# Mutations in a nanobody directed at a DUF4145 domain-containing protein

The target is a DUF4145 domain-containing protein from unclassified Betaproteobacteria.

Target sequence: MRSAQNTGSRGVFGDMASLLKHLPHHQEPTALILLKGHLLVEELLRGYIDRKLPNPTAFKHDQFLFAKILMLCRALTPPNVKSWAFDAAKKLNDVRNEIAHELDSPKVKSKLENFISLVEQHAKKSVFPPKERGEARLYMAISDLHNELVHVLHAKES

Starting nanobody, numbered sequentially along the chain: QVQLQESGGGLVQAGGSLRLSCAASGITISTAPIAWYRQTPGKQRERIAIIIPGLGIYYVDSVKGRFTISRDDAKNTMYLQMNSLIPEDTAVYYCNLQYPGERGLLNFWGRGTQVTVSS

Co-folded model of the target and the binder:
Amino acid sequence: MRSAQNTGSRGVFGDMASLLKHLPHHQEPTALILLKGHLLVEELLRGYIDRKLPNPTAFKHDQFLFAKILMLCRALTPPNVKSWAFDAAKKLNDVRNEIAHELDSPKVKSKLENFISLVEQHAKKSVFPPKERGEARLYMAISDLHNELVHVLHAKES
Amino acid sequence: QVQLQESGGGLVQAGGSLRLSCAASGITISTAPIAWYRQTPGKQRERIAIIIPGLGIYYVDSVKGRFTISRDDAKNTMYLQMNSLIPEDTAVYYCNLQYPGERGLLNFWGRGTQVTVSS
């Protein structure tokens, strides 16, 4: 699973970077961007749980995968706080799971577009790369999602 | 400590040019996305130009062909060359560096520099 077995360290992200350096010719820029982006979003969500729960160690959130963590974050957020960010995070996880099953799956392309277009439709940023620059589009979609989650999850701290 | 400092703003006549500079200290800019934003009173900050290392350079349509984002790695400084300025370009301009750290996506911002374009 992850190298962060209750250590709470940076090992998962650092280990991924080290591992990917050993894949000559075969680093898929899309896959790298997606995996790093998914990890960054996951860390934000787990941090939110740690701040919102009175006794977060009782929950043992390291025993739950992204989908369950996202569900709890949604439940901890007041219902009058409306945001596209939770739906986009779900779509990001769907793409990541599809790649884990089959890197070349035709579903990866469609799920990737579903994620990116949802973020582009709702983000208030005015700069979007053209459709043929898919890696840049993905990077910016993850960045915009991350920024929106920071706003939603830290309401007054930004 | 990471610090970004903008300079080069000011008053300029329509049709004129300005070059904004943003010197970074405490962090190397060559491997991280760098961007320029602008904000007018009462509006949200708008990302108008970005360099994503390895993935390209992108502009909002309203500044394409007129503005150029660049960097000088030796001086650890990013730039925005602004040509053919129009009154609608009047805003506070902010430089931004986005760094994927171990604990999340870190955004570093400059203090902002005013650009005023008179008709």

All structures and binding effects described here are computed predictions, not laboratory measurements.

## E102W

The first variant carries E102W in CDR3, and its predicted binding is essentially unchanged. The binder's E102 has no stable contact with the target, and tryptophan only grazes the target's Q5, N6 and S9. The pose shifts and the binder's L55 meets the target's Y139, but the large ring appears to find little surface to bury. The starting design is retained.

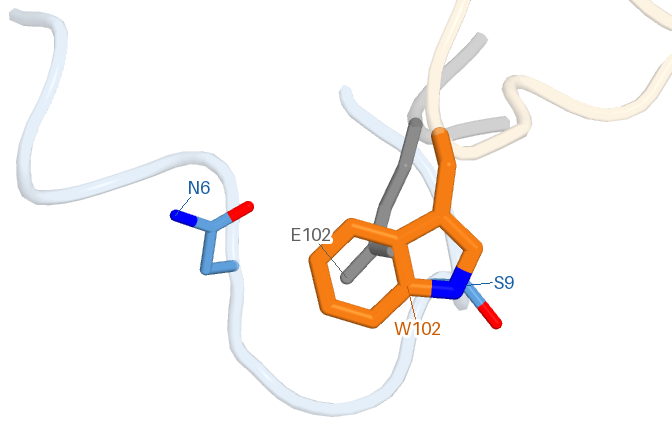
E102W near the target's N6 and S9, with the old binder overlaid on the new pose, the old side chain gray, the new one orange and target residues blue. Only one of the repeated predictions is pictured each time, with dashes for its possible hydrogen bonds; the text goes by what most predictions agree on, which may be fewer bonds.

## P100I

P100I has no appreciable effect on modelled binding. In CDR3, proline lightly brushes the target's F13, whereas isoleucine rests against its K36, L40 and Y139. A branched hydrocarbon suits such neighbors, so the contacts do not explain the lack of gain. The mutation is not kept.

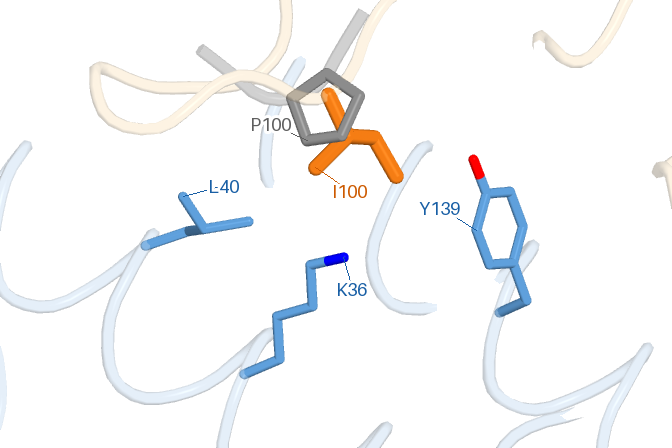
P100I with the target's K36, L40 and Y139.

## I50W

Given I50W, the variant is expected to fall far short of the best design so far, still the starting nanobody. The CDR2 isoleucine makes only glancing contact with the target's V127 and M140, yet with tryptophan the complex cannot be placed reliably. There may be too little room for an indole, although the uncertain structure cannot confirm this. I50 stays.

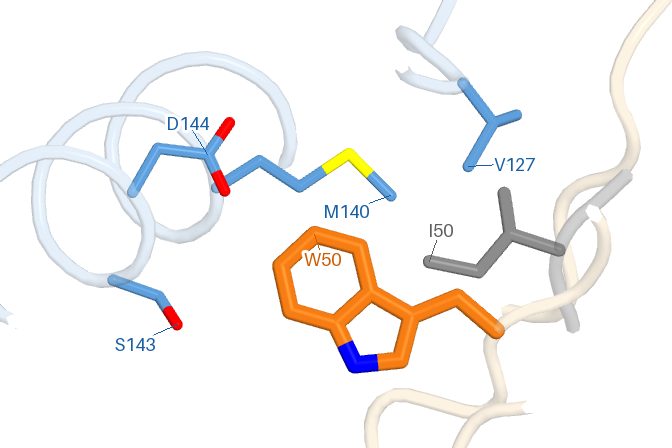
I50W with the target's V127, M140, S143 and D144.

## Q98E

The predicted effect of Q98E on target engagement is an improvement. The CDR3 glutamine hydrogen-bonds to the target's Y139 and S143, while glutamate, in a shifted pose, bonds to S143 and N147. A carboxylate is a strong acceptor for hydroxyl and amide donors, which may account for the gain. The binder's R47 also gains a hydrogen bond to the target's S126, and its L55 reaches Y139. This variant becomes the best design so far.

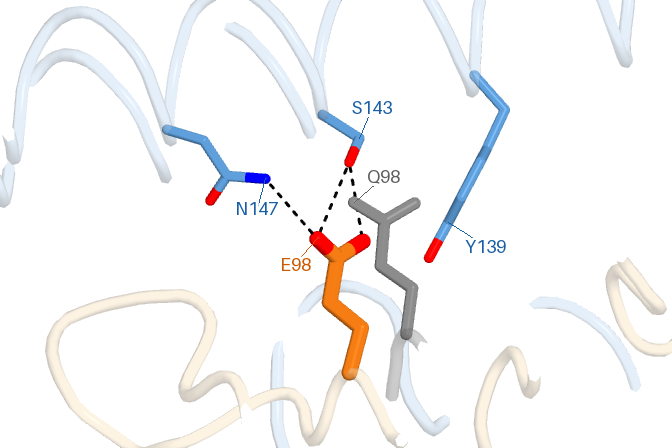
Q98E with the target's Y139, S143 and N147.

## Y58M

With Y58M introduced, predicted affinity falls. The CDR2 tyrosine lies against the target's P129, P130, R133 and A136 and hydrogen-bonds to R133. Methionine keeps P129 and A136 and adds M140, but loses P130 and R133. Framework contacts with the target's K125 and S126 also rearrange. A flexible chain is probably a poor substitute for a flat ring against prolines, and Y58 is retained.

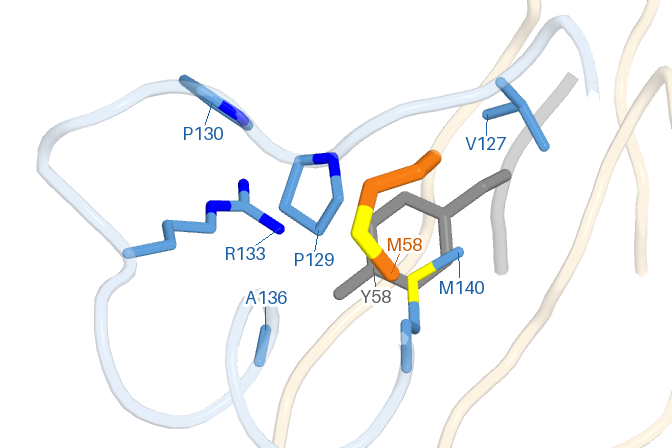
Y58M with the target's P129, P130, R133, A136 and M140.

## L55I

The L55I variant is predicted to engage the target much less strongly than the best design so far. In CDR2, leucine contacts the target's E135, A136 and Y139, and its backbone hydrogen-bonds to R133. Isoleucine reaches only I33 and E135 of the target, and as the pose moves, the binder's Y58 loses P129. Since the two side chains are isomers, shape is the likely cause. The mutation is dropped.

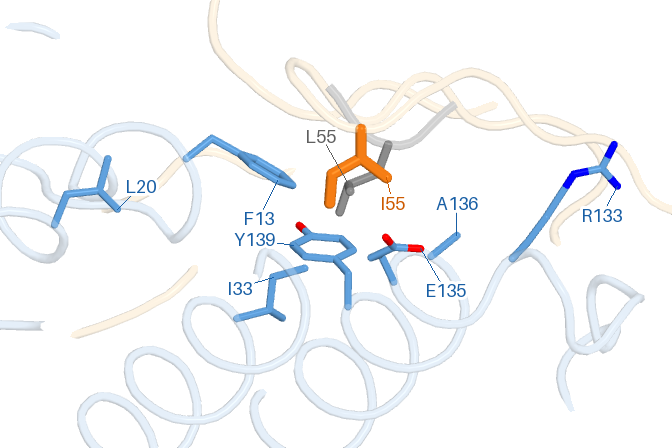
L55I with the target's I33, R133, E135, A136 and Y139.

## P100V + G104L

For the CDR3 pair P100V + G104L, computed binding improves. The binder's P100 has no stable contact here, and valine just reaches the target's K36 and L40. G104 grazes the target's L40 and H146, and leucine grazes only L40. The pose changes: the binder's R47 gains contacts with M140 and S143, while its E98 trades N147 for Y139.

With such light direct contacts, a change in loop conformation is a plausible explanation, but neither mutation can be credited alone. Both are carried forward with Q98E.

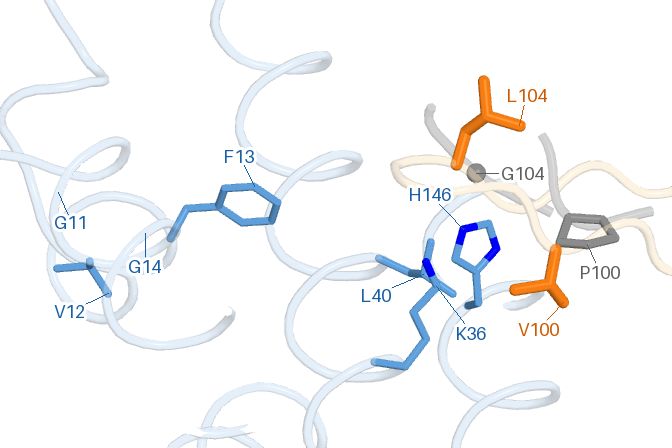
P100V + G104L with the target's F13, K36, L40 and H146.

## I50L

I50L is strongly unfavorable for predicted binding. The binder's I50 now sits against the target's V127 and M140, and leucine exchanges V127 for F128. In the altered pose, the binder's E46 loses the target's K125, and its R47 loses the hydrogen bond to S143. Together with I50W, this suggests a site that needs the particular shape of isoleucine, which is kept.

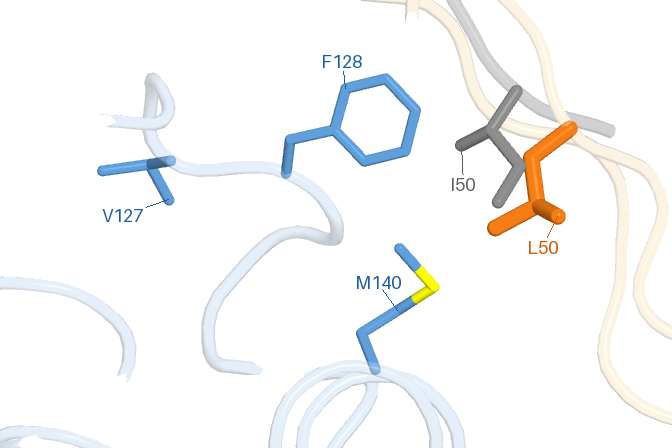
I50L with the target's V127, F128 and M140.

## Y58V

Given Y58V, expected binding is far below that of the best design so far. Of the four target residues that tyrosine covers, valine retains only P129, and the side-chain hydrogen bond to R133 disappears. The binder's I57 gains a backbone bond to R133, but its I50 loses V127. Valine seems too short to span this patch, and the mutation is discarded.

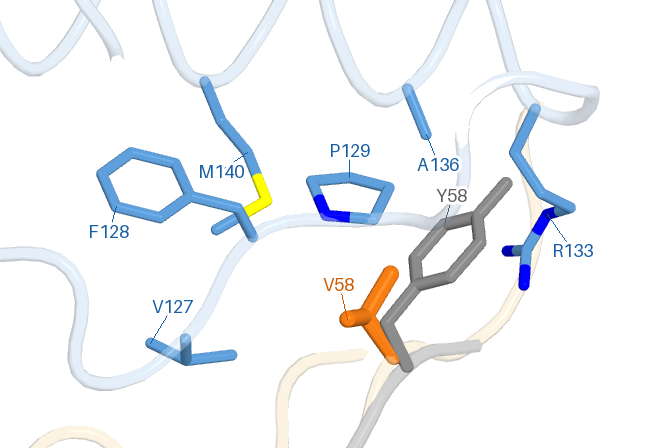
Y58V with the target's V127, P129, R133 and A136, the old binder overlaid on the new pose.

## N107F

Modelled target engagement is reduced by N107F. The CDR3 asparagine hydrogen-bonds to the target's N147, which a phenyl ring cannot do, and phenylalanine leans on H146 instead. The pose shifts, and the binder's R47 and E102 lose backbone hydrogen bonds to the target's K125 and K36, respectively. The position appears better served by a polar partner for N147, so N107 remains.

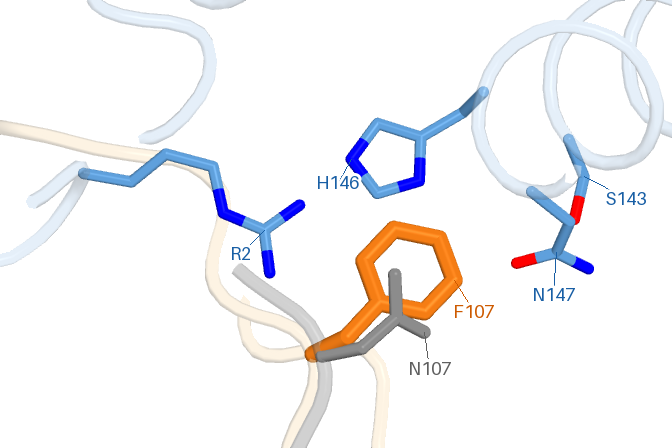
N107F with the target's S143, H146 and N147, the old binder overlaid on the new pose.

## P33W

With P33W in CDR1, predicted affinity drops sharply. Proline rests on the target's Y139, and tryptophan extends that contact to A136 and M140. However, the binder moves, its I50 loses M140, and its R47 exchanges bonds to the target's K125 and S143 for bonds to S126 and V127. The indole probably displaces neighbors that already fit well. P33 is retained.

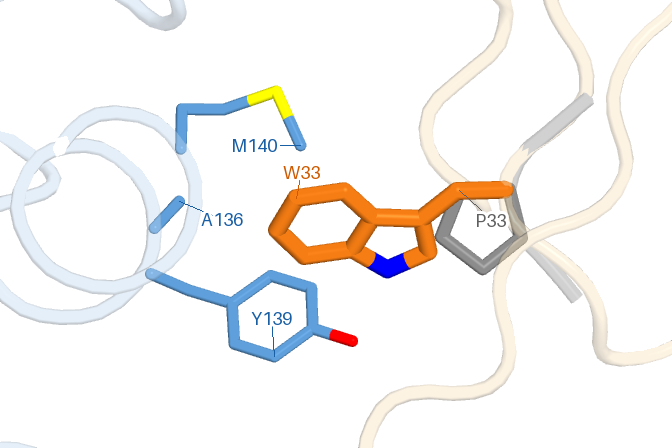
P33W with the target's A136, Y139 and M140, the old binder overlaid on the new pose.

## A32N

The A32N variant is predicted to bind more strongly than the best design so far. Neither alanine nor asparagine at this CDR1 position makes a lasting contact with the target, and the one addition is between the binder's L55 and the target's I33. An indirect effect on the loops is possible, but the contacts do not establish a cause. A32N joins the retained mutations.

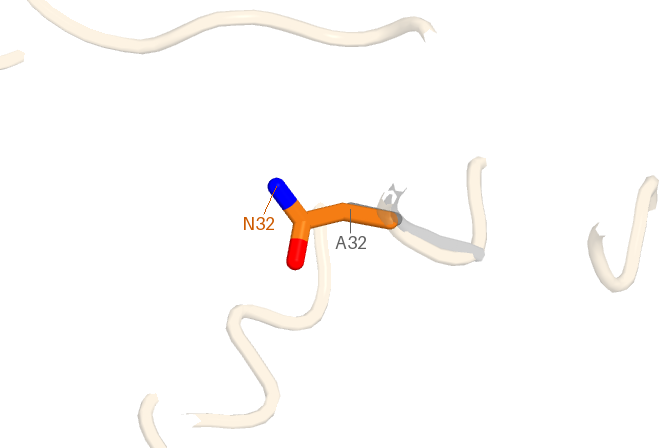
A32N, with the old binder overlaid on the new pose and no target residue close enough to be drawn.

## Y58W

In the case of Y58W, computed binding worsens. Tryptophan keeps all of tyrosine's packing partners on the target, P129, P130, R133 and A136, and adds M140. The pose nevertheless shifts, and the binder's L55 loses the target's I33. Alongside methionine and valine, this suggests that the patch wants a flat ring of tyrosine's size. Tyrosine shows no hydrogen bond to R133 in the best design so far, so that bond is unlikely to explain the preference. Y58 stays.

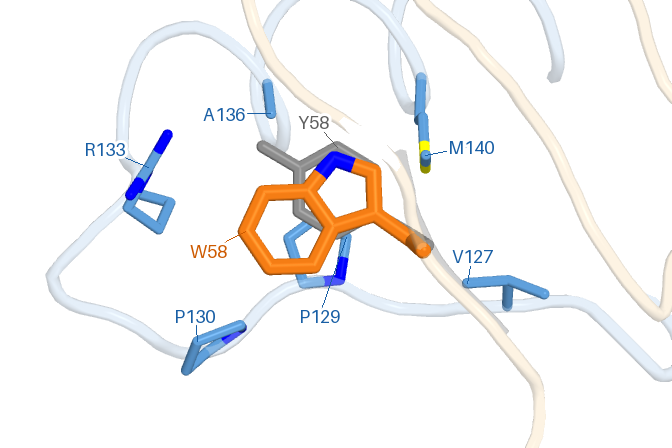
Y58W with the target's P129, P130, R133, A136 and M140.

## L55Y

L55Y is highly unfavorable for modelled binding. Tyrosine preserves leucine's contacts with the target's I33, E135 and A136, reaches Q27 and hydrogen-bonds to the backbone of E28. Yet the pose changes, the binder's Y58 loses the target's R133, and its G101 loses a backbone bond to K36. As with L55I, departing from leucine's shape seems to unsettle the surrounding interface. The mutation is not adopted.

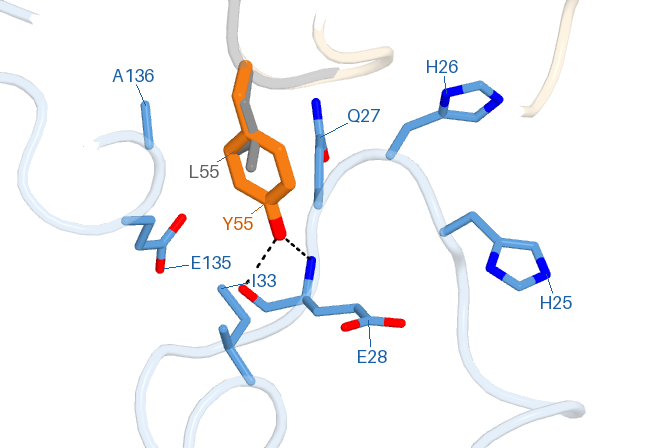
L55Y with the target's Q27, E28, I33, E135 and A136, the old binder overlaid on the new pose.

## E102S

Given E102S, the variant is expected to roughly equal the best design so far. The binder's E102 now bonds to the target's K36 through its backbone, whereas serine only brushes K36, L39 and L40. The binder's L55 also loses the target's I33. As with E102W, the side chain at this position appears to matter little, and glutamate is left in place.

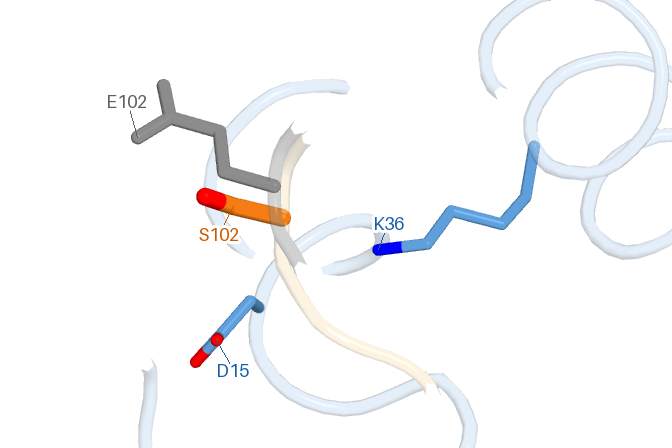
E102S with the target's D15 and K36.

## E98K + R103K

The predicted effect of E98K + R103K is a large reduction in target engagement. The binder's E98 hydrogen-bonds to the target's Y139 and S143, while lysine only skims M140 and S143. Its R103 forms a salt bridge with the target's E43, and lysine there keeps the contact but not the bridge. The pose shifts, and the binder's G101 loses its bond to K36. Either loss of polar pairing could contribute, but the two cannot be separated. Neither mutation is kept.

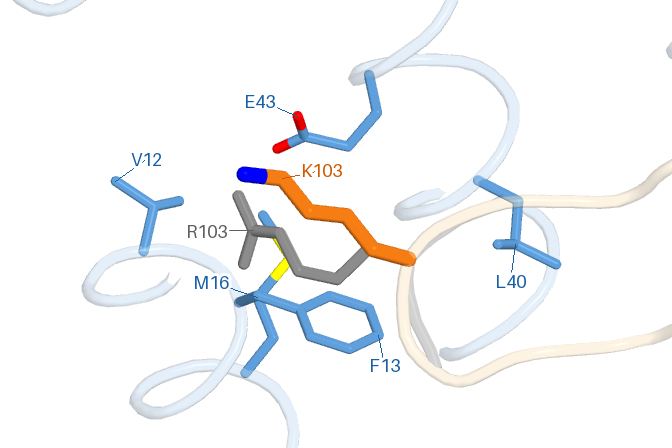
R103K with the target's F13, L40 and E43, the old binder overlaid on the new pose.

## The final design and the target's preferences

The best design overall carries A32N + Q98E + P100V + G104L. It is predicted to bind far better than the starting nanobody, with a confidently modelled interface.

Final sequence: QVQLQESGGGLVQAGGSLRLSCAASGITISTNPIAWYRQTPGKQRERIAIIIPGLGIYYVDSVKGRFTISRDDAKNTMYLQMNSLIPEDTAVYYCNLEYVGERLLLNFWGRGTQVTVSS

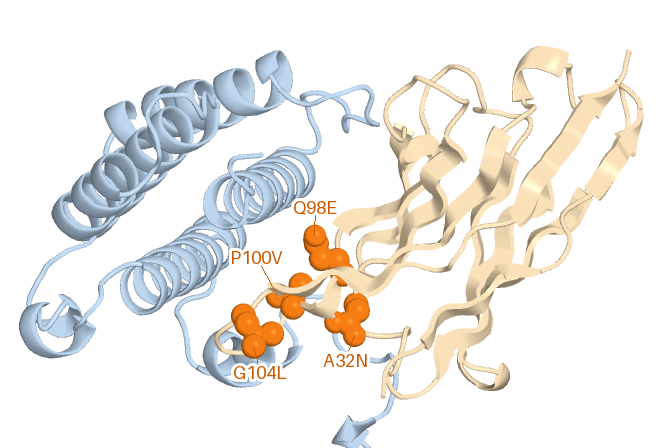
The final complex, with the target pale blue, the binder pale orange and the side chains that differ from the start shown as orange spheres.

The predictions favor a closely fitted, largely nonpolar core from CDR1 and CDR2. The binder's P33 and I52 cover the target's Y139, and its I52 and I50 cover M140, with I50 also meeting V127. Leucine suits binder position 55 against the target's I33, E135 and A136, and tyrosine suits position 58 against P129, P130, R133 and A136.

Around this core, the predictions favor matched polar groups: glutamate at binder position 98 for the target's Y139 and S143, and asparagine at 107 for N147. The binder's R103 and framework R47 form salt bridges with the target's E43 and D144, respectively, although neither is tested alone. Valine at 100 and leucine at 104 are favored as a pair, asparagine at 32 helps without direct contact, and position 102 tolerates both large and small side chains.

The changes to avoid, according to the predictions, are added bulk at binder positions 33, 50, 55 and 58, isomer swaps at 50 and 55, loss of the ring at 58, phenylalanine at 107, and lysines at 98 and 103 together. On this target, preserving the fit of the core appears to matter more than reaching additional residues.